Designing an antibody Fv against a DjlA N-terminal domain-containing protein

The target is an archaeal co-chaperone DjlA N-terminal domain-containing protein, possibly just one domain of it. Its site spans helices and loops and mixes hydrophobic and charged side chains.

Target sequence: MGEIHITNLSSVSMNEGTLDTVGVFRGATTLALQDGHLDDQEMRILARLSHALRLEDGTPVRVYEDIMATRDSDPGRVITRSEAMLAYGQVLEAYCTISEPSQEAALLLSYMRAVFDINETEHREFVRSVDRHLEQVVHRNVAAQLRTTIDDAIELVTNPLQNLRIKK

Starting Fv: VH: QITLKESGPTLVKPTQTLTLTCTFSGFSLSTSDVAISWIRQPPGKALEWLASIWGFGIATNNPSLKSRLTVTKDTSKNQVVLTMTNMDPVDTATYYCARKGYDDDNDDYSMIWGQGTLVTVSS VL: DIQMTQSPSSLSTSVGDRVTITCRASQDISNRLAWYQQKPGKAPKLLIYAASNLQSGVASRFSGSGSGTDFTFTISSLQPEDVATYFCQQDKSVSLTFGQGTKLEIK

Modelled complex:
């Protein structure tokens, strides 16, 4: 699985300074736990998010424990727009490698798009970039399945803040 | 080339704690979407999943055994350690560690297994 | 937990025969099912992934089908080297579960 290179997003606006790494990861993890089922695909996405946010060792476990104990988490590092864009690209790639993504995995991607404030133009450029990358490295025997997942990502229409309970 | 090898005692007494180490090469647990799973197989019986630990540190345990199981990782040593308390003769089994991760040849997630180690629990 | 019910538990048949083994999941697992072959004293060998995809290097007489809850594994023409135990495994959930296995023997 290769790193996605996002080269065509020259006009992307910055998300002004209210997001921190722990808050983003906590919101995503809370959403994954909300359904009562622990989905393998959700774990794969959360693991990729943790890596993309460069969370320190022990932080994901502490955040998980905080959620289970109904305890607040200390804030992490503030996320720059550049970091948010890179993190979204990595999460999107993880989603696009799933041959039959669950509704829960798709919801997690929609949440991440809303949290990082990824507009429709940016989202479509990310999907095109991921599609080009996966076309280069994916064996043809699964290409049709991954194309369907990529098409689903293109068609994601998000108002997840309106449909989700996220941190106030 | 990805390889995994289980090591630890082959004989334990009832009530003792079992500690098994999975030593692996060809990948790193710091890679975000990789997990190491512990799975056992009593002689002549079905495989049973025990626990998994993911690269970001979160572990998931079989609910029927979760109070007895602890899984930790040492990323710098390429090791994962399973601890299982209060061993009983019914826990006699071959214990495997396995890597679950993206396989470029399959373009999908799959498991790569260690050779396994037999642990006998008897007085 | 997602329960995997595999049948039959054992099967004895002749070289050249068609072998069919089934797994049923207690809930929808989409295509997240693998089939393994295990010979005595050896680790499981992956034959089929994602319900129907043949692992590289595995003979074409092995195949899998199904989606959702009902899955079938087939050996089109049994060979002597196919004597082993076969089992299914789901990875839809983080809690992995396995079928009980089918011990395949030759008459």

Binder residues carry the prefix VH or VL, and unprefixed residues are the target's. Numbering is sequential along each chain, not by an antibody scheme. Every structure and binding outcome here is predicted rather than measured.

At the start, VH F56 and VH I58 in CDR-H2 cover a hydrophobic patch around M43 and P60, while VH K100 and VL K92 form salt bridges with D40 and D39, respectively. Each round modifies the best design so far, called the reference, and is compared with it.

Round 1. The change is VH G55S. Predicted outcome: a gain of affinity. The CDR-H2 glycine has no steady contact, and serine only grazes A47. Elsewhere, VH S32 gains a hydrogen bond to R48 and VL S30 loses one to E100. Serine is less flexible than glycine, so it may help by steadying the loop. The change is carried forward.

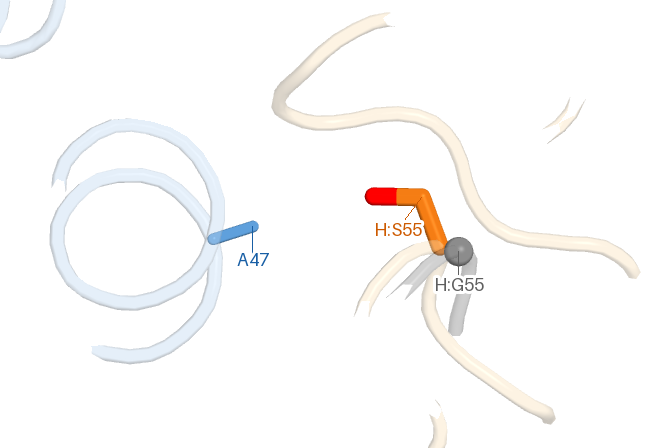
VH G55S beside A47, with the old side chain in gray, the new one in orange and the target in blue. These views use one predicted model apiece and draw its polar contacts as dashes; the discussion ignores those that don't recur across predictions.

Round 2. Given VH F56W and VL Y49R/S93Y, binding is expected to be greatly diminished. VH F56 nestles among F25, M43, L46, A47, S50 and P60, whereas framework residue VL Y49 has no steady contact and VL S93 only brushes D40. The variant cannot be placed reliably. Tryptophan may be too bulky for the patch, but its effect is not isolated.

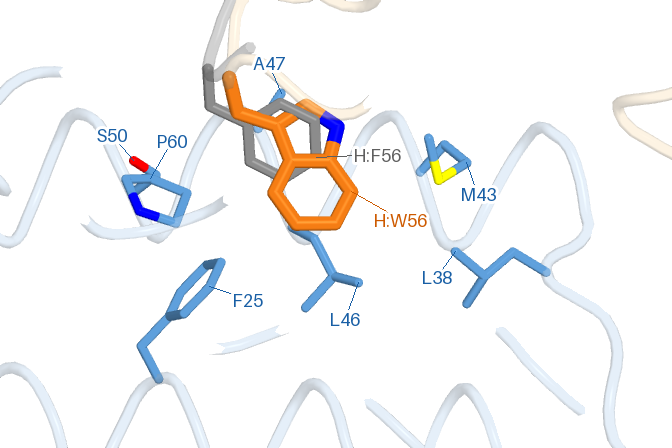
VH F56W among F25, M43, L46, A47, S50 and P60.

Round 3. Under VH D33E/A59G/K100A, predicted affinity falls sharply. In the reference, VH D33 lies against R44 and pairs with R48, VH K100 pairs with D40, and VH A59 makes no steady contact. No dependable pose emerges. Alanine cannot form the lysine's salt bridge, a plausible cost, though the other changes may contribute.

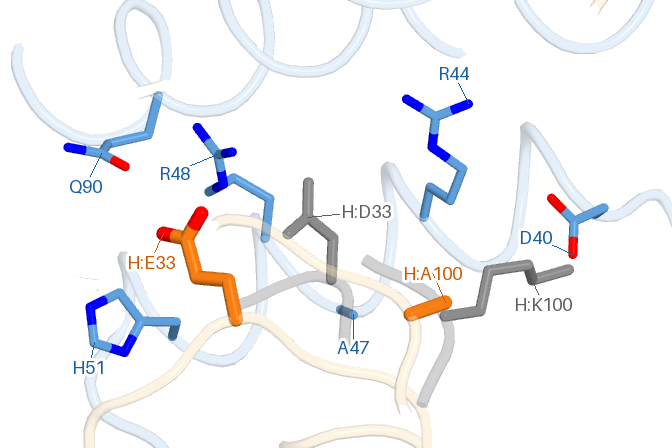
VH D33E/K100A laid onto the reference's pose, near D40, R44 and R48.

Round 4. With VL N31T present, the modelled hold on the target loosens greatly. The CDR-L1 asparagine hydrogen-bonds to S99 and rests against E100. Threonine bonds to E100 instead, and VH W54 gains contact with D40. Losing the S99 bond may matter, but the contacts do not explain so large a drop.

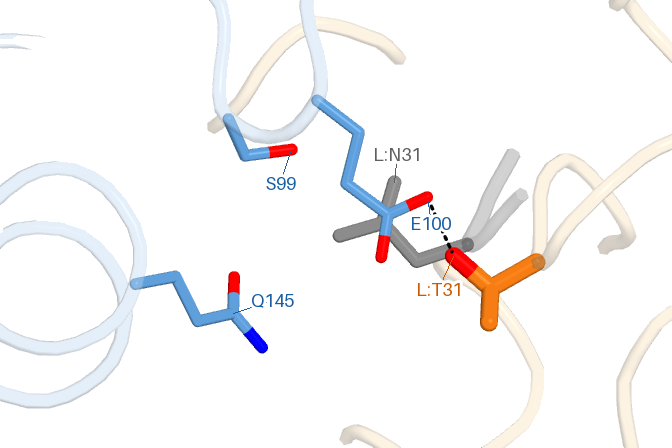
VL N31T with S99, E100 and Q145.

Round 5. The changes are VH D107V and VL A50N. Predicted outcome: higher affinity. In CDR-H3, the aspartate touches V138, H139 and V142 and bonds to the H139 backbone; valine sits against T97, V138 and L146, largely nonpolar company that suits it. In CDR-L2, asparagine adds a hydrogen bond to S99 where alanine had no steady contact. VH D33 and VH Y109 stop packing against R44. Both changes enter the reference.

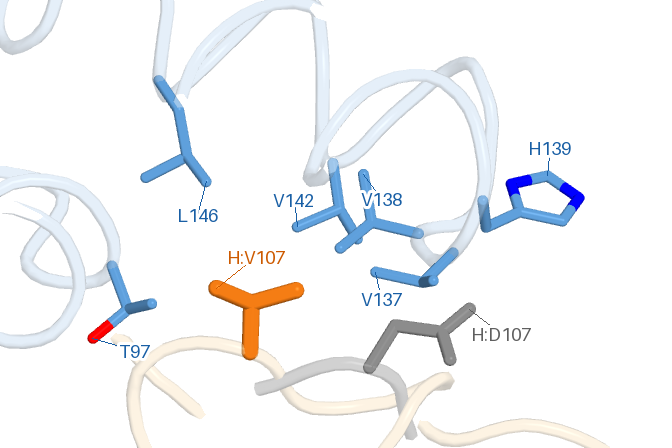
VH D107V near T97, V138, H139, V142 and L146.

Round 6. Given VH V107D, the model expects weaker binding. The valine's packing against T97, V138 and L146 disappears, and aspartate finds no steady partner. Because VL N50 stays, this reversal isolates the valine's contribution in the current pose, probably the burial of nonpolar surface.

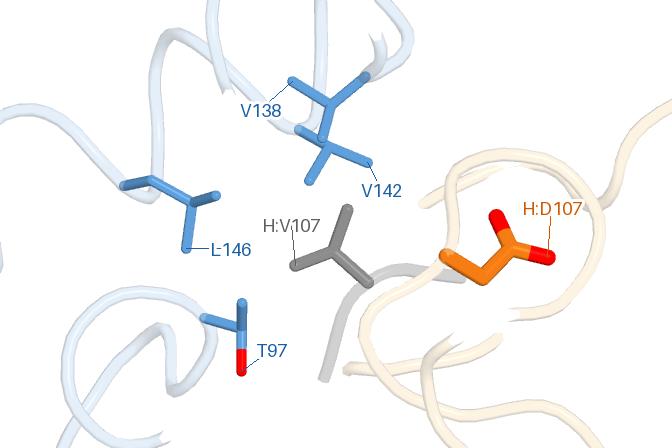
VH V107D with T97, V138, V142 and L146.

Round 7. Under VH V107S/D108E and VL N31K, computed affinity goes down. Serine keeps none of the valine's packing. VH E108 still bonds to S99 but lacks the aspartate's salt bridge to R44 and contact with I98, so conserving a charge need not conserve its partners. VL K31 gives up the S99 bond and scarcely reaches E100. Any of these losses could be responsible.

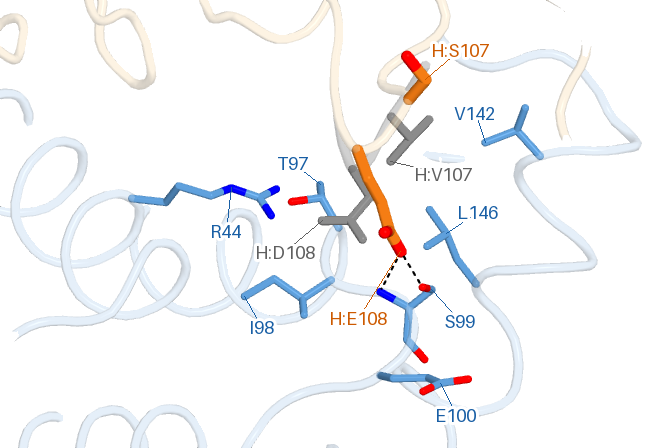
VH V107S/D108E near R44, T97, I98, S99 and L146.

Round 8. With VL N31G/R32K in place, the binder's hold is predicted to loosen. Glycine loses the asparagine's bond to S99 and most of its contact with E100. VL K32 bonds to S99, whereas the arginine only skimmed D40 and Q41. VL K92 also gains a salt bridge to D39, and VL D91 no longer crowds the like-charged D40. These apparent gains leave the result only partly explained.

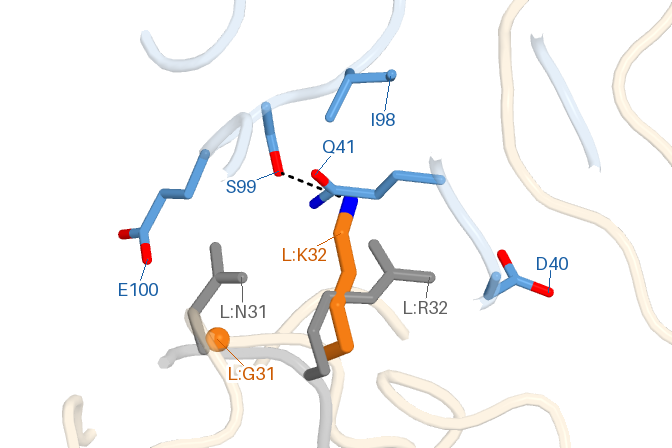
VL N31G/R32K with D40, Q41, S99 and E100.

Round 9. The changes are VH I58T/D108S and VL N50A. Predicted outcome: a large loss of affinity. In the reference, VH I58 covers M43, P60, V61 and Y64, VH D108 engages R44, I98 and S99, and VL N50 bonds to S99. The variant's placement is uncertain. It sheds hydrophobic surface, a charge and a hydrogen-bonding group together, so the blame cannot be divided.

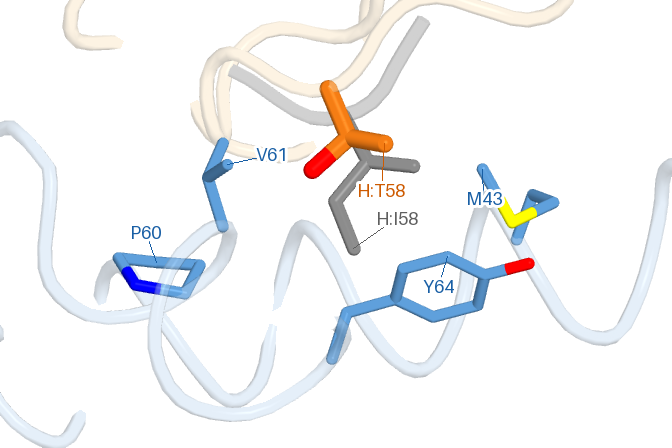
VH I58T laid onto the reference's pose, beside M43, P60, V61 and Y64.

Round 10. Given VH T60P/V107D and VL D91Y, binding is expected to improve. The pose shifts. VH P60 meets M43, where threonine had no steady contact. VL Y91 only grazes D40 but removes a negative charge from beside it. VH D107 leaves the valine's patch to form a salt bridge with R44, lie against I98 and bond to the side chain and backbone of S99. VH Y102 gains a bond to D40 and VH S32 reaches A47, while VH W54 leaves D40 and VL N53 loses its bond to Q145. Since VH V107D alone was unfavorable in round 6, its effect seems to depend on its companions and the pose. All three changes are carried forward.

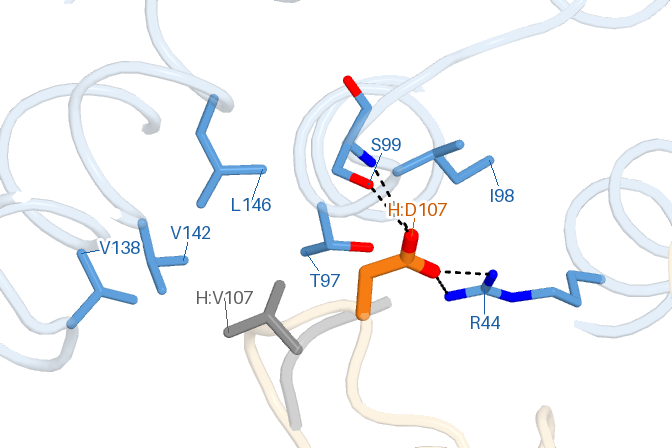
VH V107D with R44, T97, I98, S99, V138 and L146.

Round 11. Under VH D105K, predicted affinity holds about steady. Both side chains rest against V137. Lysine removes the like-charge pairing with E93 but forms no salt bridge, suggesting that charge matters little at this CDR-H3 position. The reference keeps its aspartate.

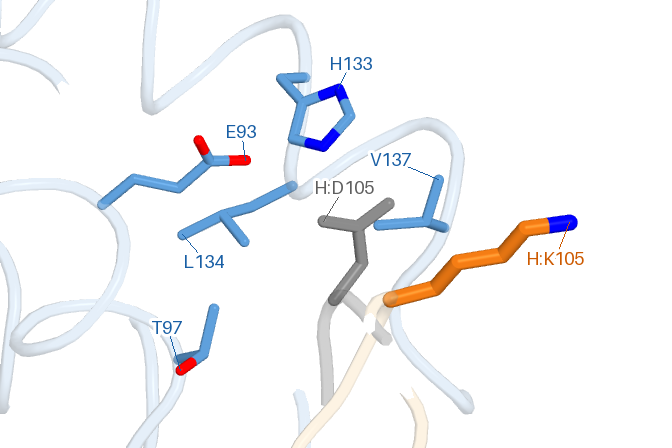
VH D105K near E93, H133 and V137.

Round 12. With VH F56Y/I58V and VL R32K present, the modelled grip slackens greatly. Tyrosine keeps the phenylalanine's neighbors but brings a hydroxyl into a mostly hydrophobic patch, and the shorter valine loses Y64. VL K32 avoids the arginine's closeness to R44 and bonds to the backbone of S99. A poorer CDR-H2 fit is a reasonable inference, though no change is tested alone.

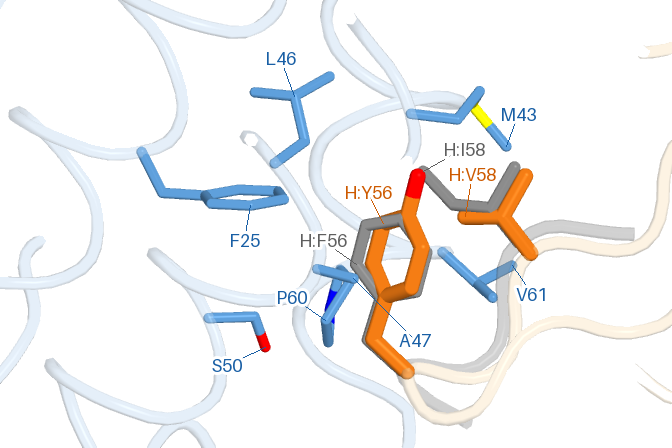
VH F56Y/I58V among F25, M43, L46, P60 and V61.

Round 13. The changes are VH S32E and VL Y91R/K92L. Predicted outcome: much lower affinity. In the reference, VH S32 fits against A47 and bonds to R48, VL Y91 brushes D40, and VL K92 pairs with D39. Glutamate near R48 and arginine near D40 look complementary, yet no reliable pose results. Crowding or the missing lysine charge could be the cause.

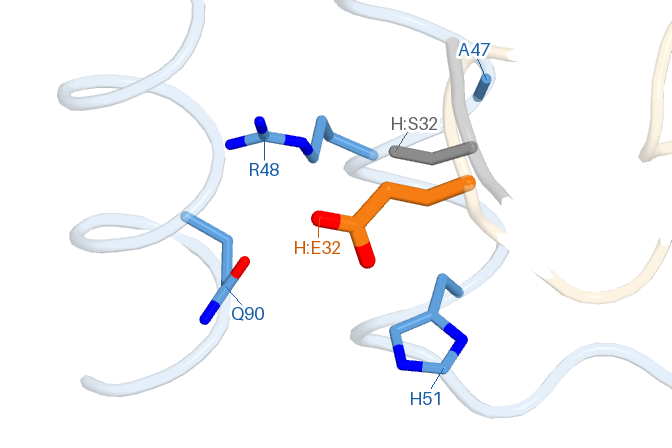
VH S32E with A47, R48, H51 and Q90.

Round 14. Given VH K100H and VL V94F, the model expects far weaker binding. VH K100 pairs with D40, and VL V94 tucks against L38, D39 and M43. The variant has no trustworthy placement. Histidine, shorter and mostly neutral, probably replaces lysine poorly, and phenylalanine may overfill the valine's space.

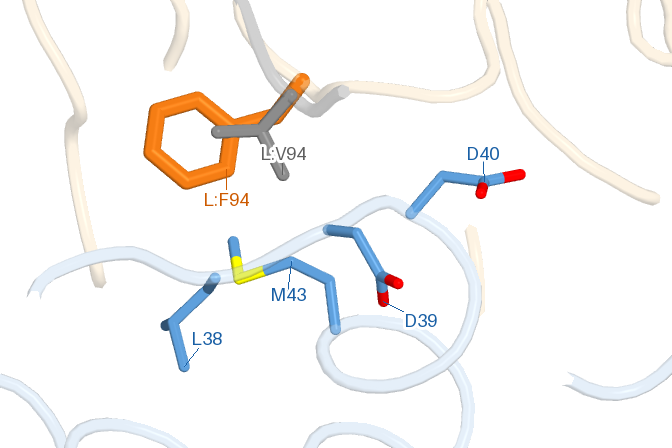
VL V94F beside L38, D39, D40 and M43.

Round 15. Under VH Y102F and VL K92L, computed affinity declines. Phenylalanine stays against R44 but, lacking the hydroxyl, loses the bond and packing with D40. Leucine keeps the backbone hydrogen bond to D40 but forfeits the D39 salt bridge. VH W54 regains contact with D40, apparently too little to offset these polar losses.

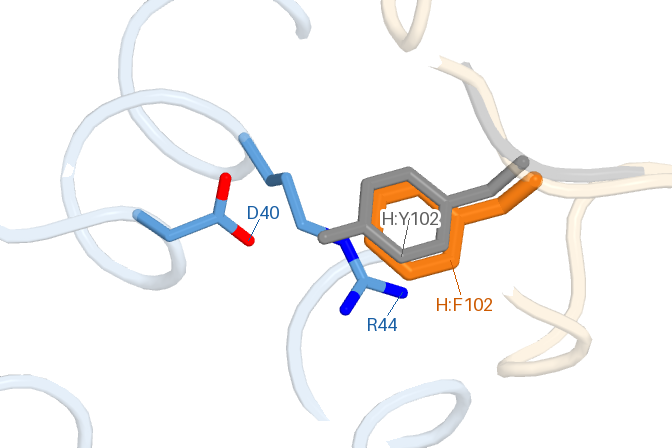
VH Y102F with D40 and R44.

The best design overall comes from round 10 and is predicted to bind far better than the start. It carries VH G55S/T60P and VL A50N/D91Y, with VH position 107 back at its original aspartate.

Final Fv: VH: QITLKESGPTLVKPTQTLTLTCTFSGFSLSTSDVAISWIRQPPGKALEWLASIWSFGIAPNNPSLKSRLTVTKDTSKNQVVLTMTNMDPVDTATYYCARKGYDDDNDDYSMIWGQGTLVTVSS VL: DIQMTQSPSSLSTSVGDRVTITCRASQDISNRLAWYQQKPGKAPKLLIYNASNLQSGVASRFSGSGSGTDFTFTISSLQPEDVATYFCQQYKSVSLTFGQGTKLEIK

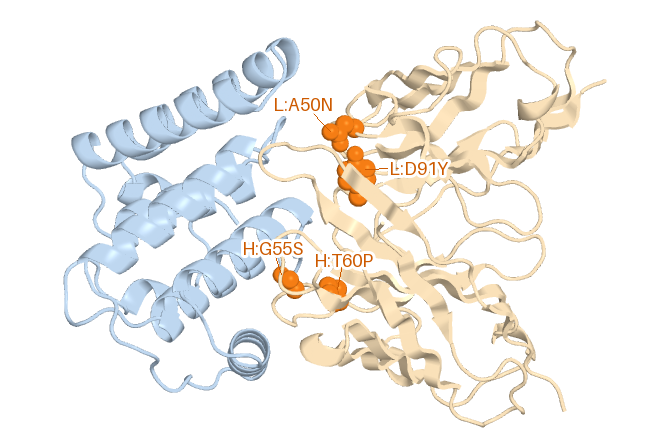
The whole final complex, with the target pale blue, the binder pale orange and side chains that differ from the start as orange spheres.

The predictions favor close-fitting hydrophobic side chains around M43, supplied by VH W54, VH F56, VH I58, VH P60 and VL V94, with serine preferred to glycine at VH 55. At the acidic D39 and D40, they favor positive charges and hydrogen-bond donors, namely VH K100, VL K92 and VH Y102, alongside a neutral residue at VL 91. The region of R44, S99 and E100 takes polar partners, including VH D107 in the final pose and asparagine at VL 31, while the small VH S32 bonds to R48.

They argue against threonine at VL 31 and, less certainly because the changes came in groups, against resizing the hydrophobic contacts, making them polar or removing either lysine. At VH 107, the favored side chain appears to follow the pose: valine when it faces V138 and L146, aspartate when it reaches R44 and S99.